# Mutating a minibinder against ribosomal protein uS15

The target was the bacterial small ribosomal subunit protein uS15.

Target sequence: MVMTAAQKSQVIEEHKKHEGDTGSPEVQVALLTARIEYLTGHFKTHTKDYHSRTGLLKLVGQRRKLLNYLKKVDVQRYRDLIAKLGIRK

Starting minibinder: SVLKILKDAMSKFLKGILNEEEDEAIEDFLDEMEGLAATEEDREQIEKLRELLDKFEEDEEDDDLFKEILRMAFDLYIDMVDEAEEEEKKEKKQ

A model of the two together, with the target as the first chain:
């Protein structure tokens, strides 16, 4: 399932740091998380879809890079984000 | 069935990755695959992945190593799914 414009706007609104924020690490990580969750469900039913596997690996890598960046530059923003996303640690 | 167990293990693995529990998720996944491994090739791939995981635990910011571990984990999963499907076909022929 591809994320709709309404779903994307809701994720941006929930994570934006200021009015007009569509590119902060928090917004990007939240959008990547939603896309990864979609592809995870797709992969369960289409195990041998190499395009989806490649896409999933790319998205996971991008998300991890942004999370590591955020943790390095502002640990409190990182902690707030992972709590908001429901990450256990 | 083995197929159901494999698919559940992959789903659990990816969930752990999303929860920032990469080391634990990879280790648990490899433990489950080892219990299901039917070939020496699968067990060799599992051992290679365990070696990569040890290296990753020493430098968890190594994004290239992380992506290689994930790629190899997916490839192992796909191979084991193929093997389980072939075993089910043989059993049904009897």

All structures and outcomes here were computed, with each effect inferred by comparing predicted complexes, and none was measured.

## Candidate 1: Y77H

Relative to the starting design, Y77H did essentially nothing to predicted binding. The binder's Tyr77, in helix 4, had rested against target Thr47, which the smaller histidine only grazed. Elsewhere, binder Glu21 picked up target Lys89 while binder Glu20 left target Leu67. The starting design remained the running best.

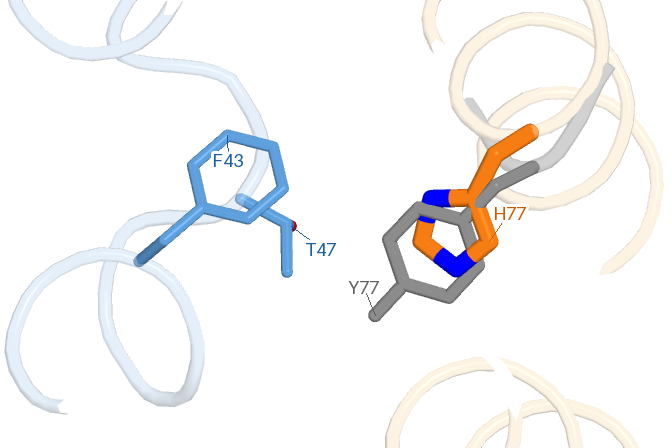
Y77H beside target Phe43 and Thr47, with the old side chain gray, the new one orange and target residues blue. In every panel, a dashed line is a polar contact in that particular model; a bond that most other predictions lack is treated as absent in the text.

## Candidate 2: F74H, D82L

Benchmarked against the running best, the F74H, D82L variant ranked lower for predicted binding and could not be placed confidently. In helix 4, binder Phe74 had nestled among target Phe43, Arg53, Leu56 and Leu57, while Asp82 formed a salt bridge with target Lys48. Histidine probably suited that largely nonpolar patch less well, and leucine could not pair with a charge. Either mutation may have been responsible.

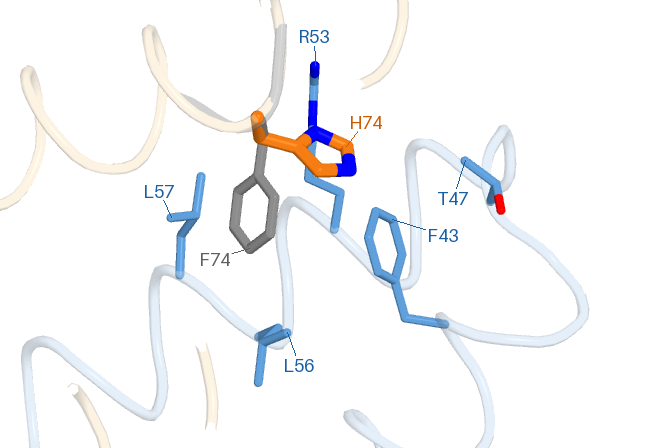
F74H, laid onto the earlier design's pose, with target Phe43, Thr47, Arg53, Leu56 and Leu57.

## Candidate 3: I17Q, F74V

The predicted verdict on I17Q with F74V was an impaired binder, with no reliable pose. Binder Ile17, in helix 1, had lain against target Val60, a poor partner for polar glutamine. Valine kept position 74 hydrophobic but offered much less surface. Both Phe74 replacements were consistent with a need for a large nonpolar side chain, although neither was tested alone.

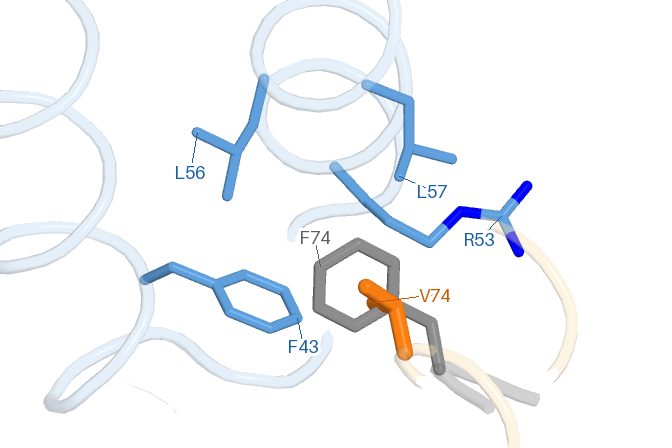
F74V with target Phe43, Arg53, Leu56 and Leu57.

## Candidate 4: E20V, E21W

Together, E20V and E21W reduced predicted binding and left the pose uncertain. The binder's loop residue Glu20 had leaned on target Leu67 and Ile87, while Glu21, in helix 2, brushed target Arg88 and Lys89. Two hydrophobic replacements may have been ill suited to the target's charged tail, but their effects could not be separated.

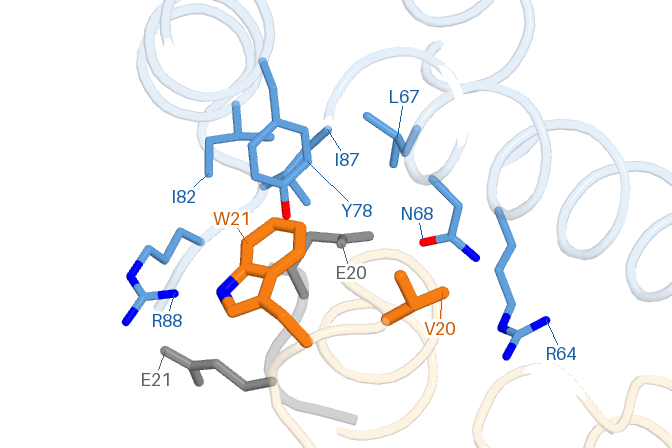
E20V and E21W near target Arg64, Leu67, Ile87 and Arg88.

## Candidate 5: L14K, D75Q

Against the running best, the L14K, D75Q variant ranked far lower for predicted binding, without a dependable pose. Binder Leu14, in helix 1, had packed against target Thr40 and Leu56, and Asp75, in helix 4, had paired with target Arg53. Adding a positive charge and removing a negative one plausibly clashed with this basic target, especially if the lysine had to be buried.

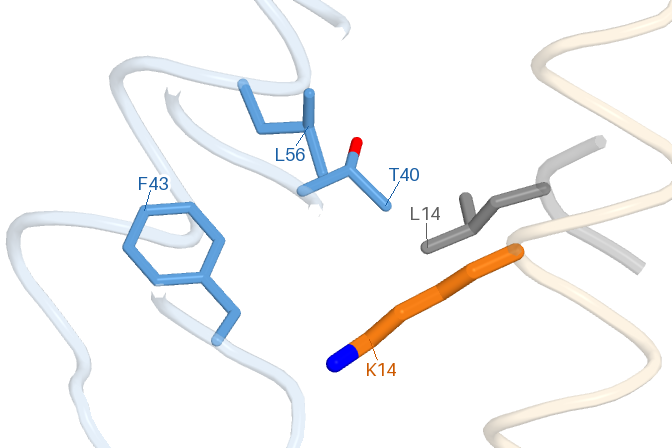
L14K with target Thr40, Phe43 and Leu56.

## Candidate 6: L14E, E21A

For L14E with E21A, the computed verdict was an impaired binder, again with no trustworthy placement. Alanine removed a binder side chain that had hardly touched the target, so suspicion fell on Leu14. Charges of both signs had now fared poorly there, suggesting a need for nonpolar packing, though each came with a second mutation.

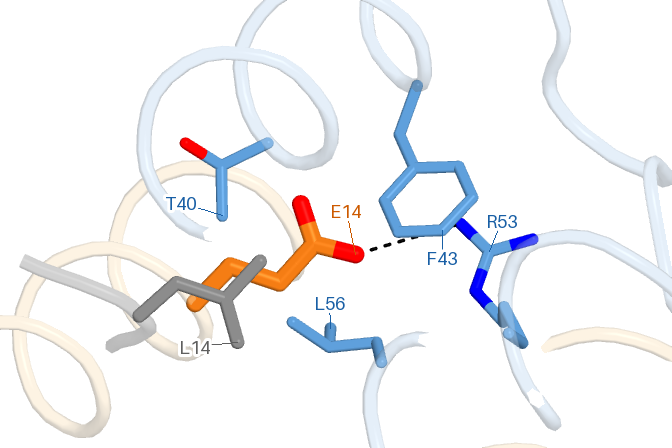
L14E with target Thr40, Phe43, Arg53 and Leu56.

## Candidate 7: N19Q, D63N

Combining N19Q and D63N improved predicted binding. At the end of binder helix 1, Gln19 skimmed target Gly86 through Lys89 just as asparagine had. In helix 4, binder Asn63 exchanged aspartate's salt bridge with target Arg64 for hydrogen bonds to that arginine and to the backbone of target Gly61. Unlike aspartate, an amide can donate as well as accept hydrogen bonds, which may have helped, although neither mutation was isolated. Binder Glu22, Lys67 and Arg71 also gained packing against target Arg64, Gly61 and Leu57, respectively. This became the running best.

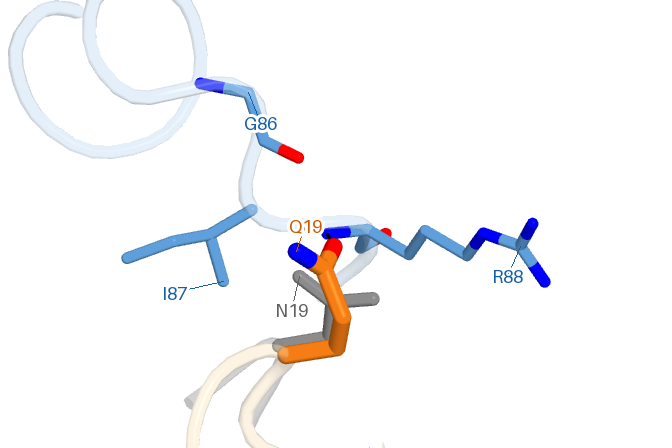
N19Q beside target Gly86, Ile87 and Arg88.

## Candidate 8: S11I, L18P

Benchmarked against the new running best, the S11I, L18P variant ranked lower for predicted binding. In binder helix 1, Ile11 pressed against target Lys44, which serine had scarcely reached. Binder Leu18 had contacted target Ile36 and made a backbone hydrogen bond to target Arg63; proline kept neither, merely resting on that arginine. Binder Gln19 gained target Ile87, but Glu20 lost both it and target Leu67. Proline, which disrupts helices, was the likelier cause.

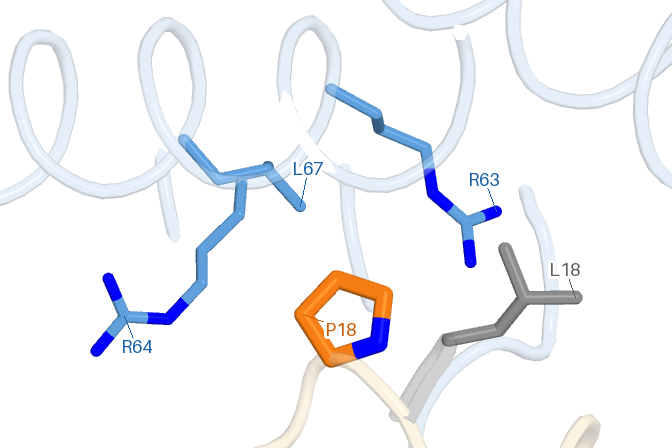
L18P, with the old binder laid onto the new pose, near target Arg63, Arg64 and Leu67.

## Candidate 9: E60F, K67M

The prediction for E60F with K67M was an equivalent binder. The binder's loop position 60 hydrogen-bonded to target Arg64 through its backbone, a bond that survived the side-chain swap. In helix 4, Met67 kept lysine's contact with target Gly61 and added target Leu57. The extra packing brought no evident net benefit, and neither mutation was kept.

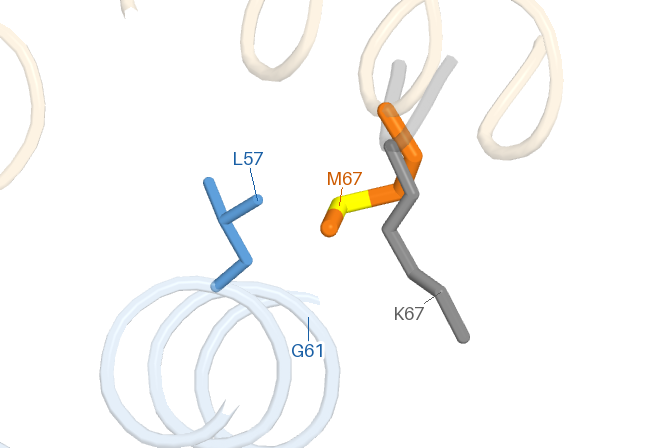
K67M with target Leu57 and Gly61.

## Candidate 10: F66A, E85Y

Pairing F66A with E85Y sharply reduced predicted binding, and no convincing pose emerged. In binder helix 4, Phe66 had covered target Val60 and Arg64, and Glu85 had formed a salt bridge with target Lys48. Alanine presumably left a gap, possibly also loosening the binder's own core, while tyrosine lacked the charge. The loss could not be assigned to either alone.

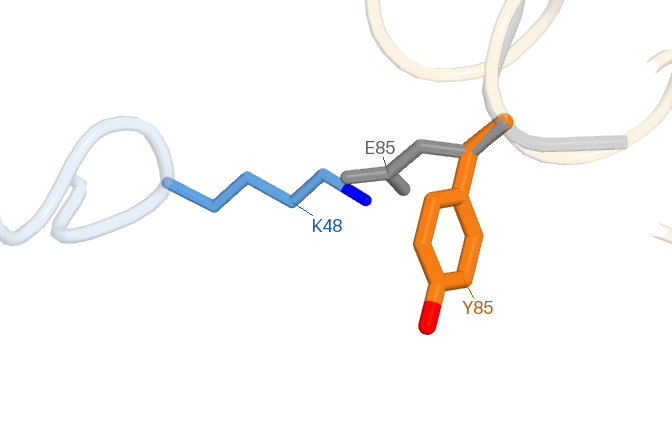
E85Y, laid onto the earlier design's pose, beside target Lys48.

## Candidate 11: L18V

Compared with the running best, L18V ranked far higher for predicted binding. Binder Val18 traded leucine's contact with target Ile36 for target Glu37 and Thr40, and preserved the backbone hydrogen bond to target Arg63. Binder Ile17 added its own backbone bond to that arginine, and Leu14 gained target Phe43 and Lys44. The shorter side chain apparently let helix 1 seat better without proline's backbone constraints. The gain came even though binder Glu22 and Asn63 lost interactions with target Arg64. This single mutation was carried forward.

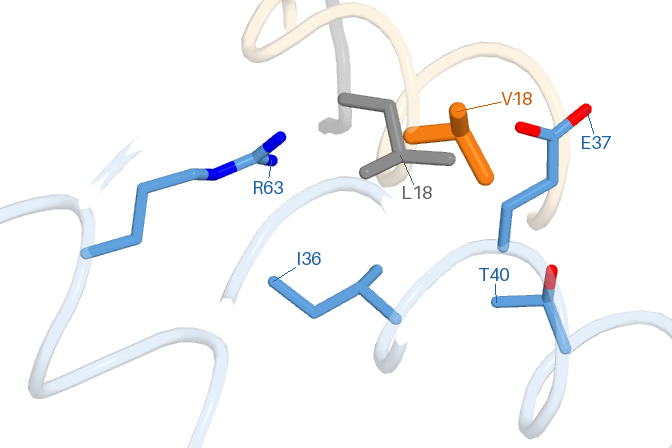
L18V with target Ile36, Glu37, Thr40 and Arg63.

## Candidate 12: S11E

The computed verdict on S11E was an equivalent binder. Where binder Ser11 had only brushed target Lys44, glutamate packed against it and formed a salt bridge. An exposed ion pair may recover little more than the cost of shedding water, which could explain the tie. Serine stayed.

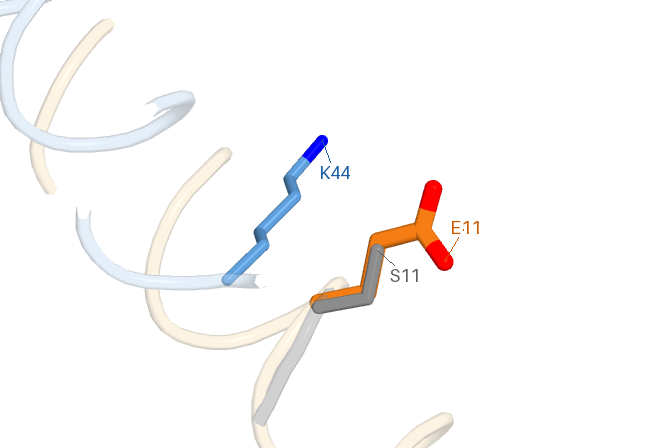
S11E beside target Lys44.

## Candidate 13: M10V, D75E

Together, M10V and D75E left predicted binding essentially unchanged. In binder helix 1, Val10 almost lost methionine's contact with target Phe43, while Glu75 preserved the salt bridge to target Arg53. Binder Tyr77 gained target Phe43 and binder Leu70 gained target Val60, perhaps compensating. Either acid seemed acceptable at position 75, and the running best stood.

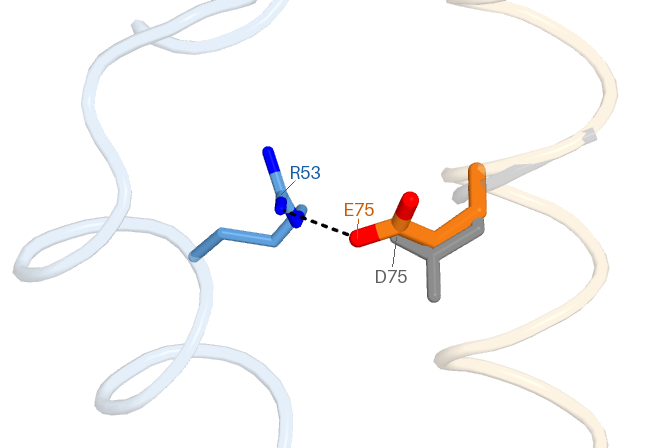
D75E beside target Arg53.

## Candidate 14: E21R, K67I

Benchmarked against the running best, the E21R, K67I variant ranked higher for predicted binding. Binder Arg21 kept glutamate's packing on target Arg88 and reached target Lys89, hydrogen-bonding to its backbone. Binder Ile67 spanned target Leu57, Val60 and Gly61, where lysine had met only the glycine.

Target Arg64 gained salt bridges from binder Glu22 and Asp23 and a hydrogen bond from Asn63, but lost its bond to binder Glu60. Binder Phe66 left target Val60. Isoleucine plausibly suited the nonpolar patch, yet methionine had added packing there without a net gain, so credit stayed with the pair. Both mutations joined the running best.

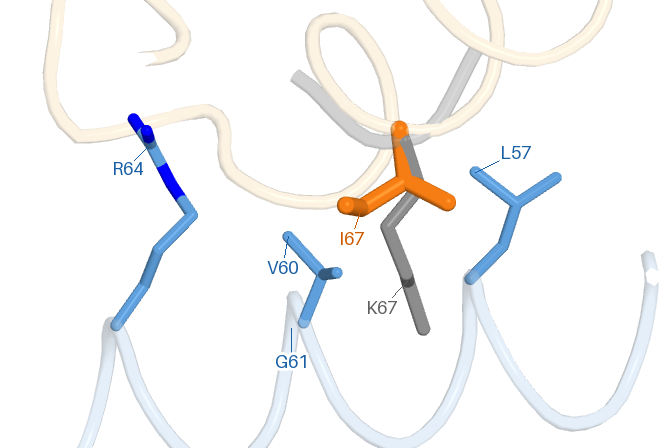
K67I with target Leu57, Val60, Gly61 and Arg64.

## Candidate 15: Y77H

Retested on the current running best, Y77H gave a predicted verdict of an impaired binder. Binder His77 held no stable target contact, whereas tyrosine had rested on target Thr47. Farther away, binder Glu20 lost target Ile87, and binder Glu22 and Asp23 lost their bridges to target Arg64. Binder Glu60 and Glu85 regained bonds to target Arg64 and Lys48, respectively. Since this mutation had been neutral earlier, its cost apparently depended on the surrounding design. Tyrosine was retained.

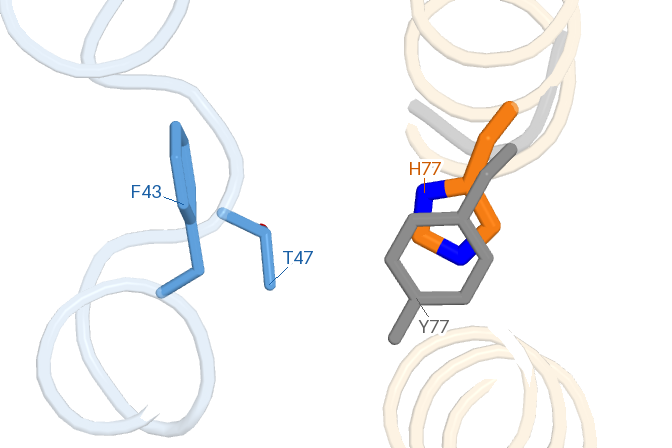
Y77H with target Phe43 and Thr47.

## Candidate 16: F56W

Relative to the running best, F56W had essentially no effect on predicted binding. In binder helix 3, both rings merely skirted target Arg64, although binder Asn63 gained packing there. The added bulk probably lay too far from the target to matter, and it was not kept.

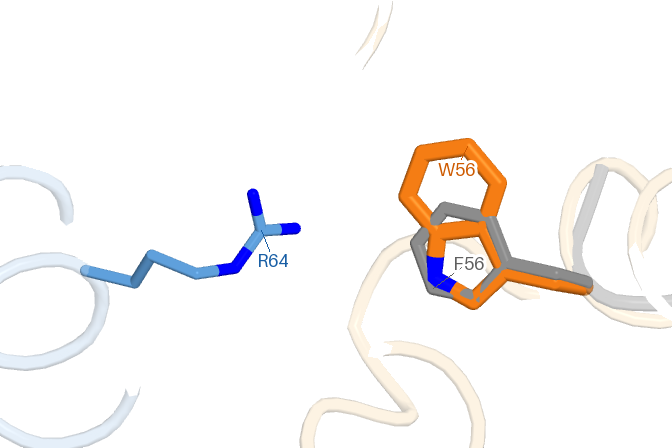
F56W near target Arg64.

## The final design

Candidate 14 was the overall best, carrying L18V, N19Q, E21R, D63N and K67I. Its predicted binding was far better than the starting design's, and its interface was modelled with confidence.

Final sequence: SVLKILKDAMSKFLKGIVQEREDEAIEDFLDEMEGLAATEEDREQIEKLRELLDKFEEDEEDNDLFIEILRMAFDLYIDMVDEAEEEEKKEKKQ

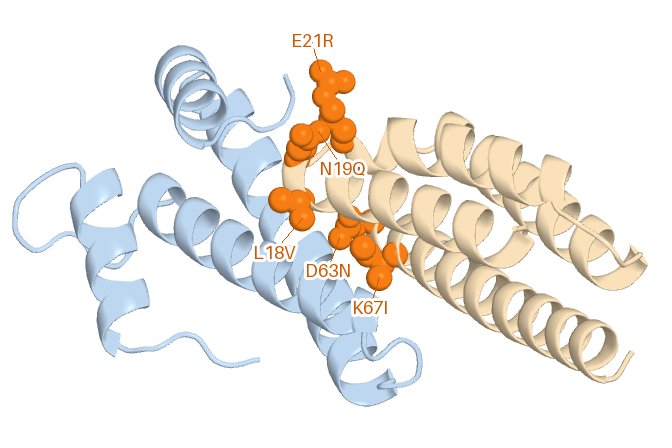
The final complex, with the target pale blue, the binder pale orange and side chains that differ from the start as orange spheres.

## What the predictions favored

The predictions favored a nonpolar center: binder Leu14, Ile67, Leu70 and a large ring at 74, together covering target Thr40, Phe43, Leu56, Leu57 and Val60. Binder Phe66 rested on target Arg64, and Tyr77 on target Thr47. The clearest single gain came from compact valine at binder position 18, beside a backbone hydrogen bond to target Arg63.

Around that center, the modelled interface met positive charges with acids: binder Glu20, Glu22 and Asp23 faced target Arg88, Arg63 and Arg64, while binder Asp75 and Asp82 faced target Arg53 and Lys48. Hydrogen bonding from binder Arg21 and Asn63 also accompanied gains, although both arrived with other mutations.

Extra charge at binder position 11 or bulk at 56 offered no predicted benefit. The features to avoid, judged mostly from paired mutations, were charge at 14, proline at 18, hydrophobic residues at both 20 and 21, smaller side chains at 66 or 74 and, in the final design, histidine at 77.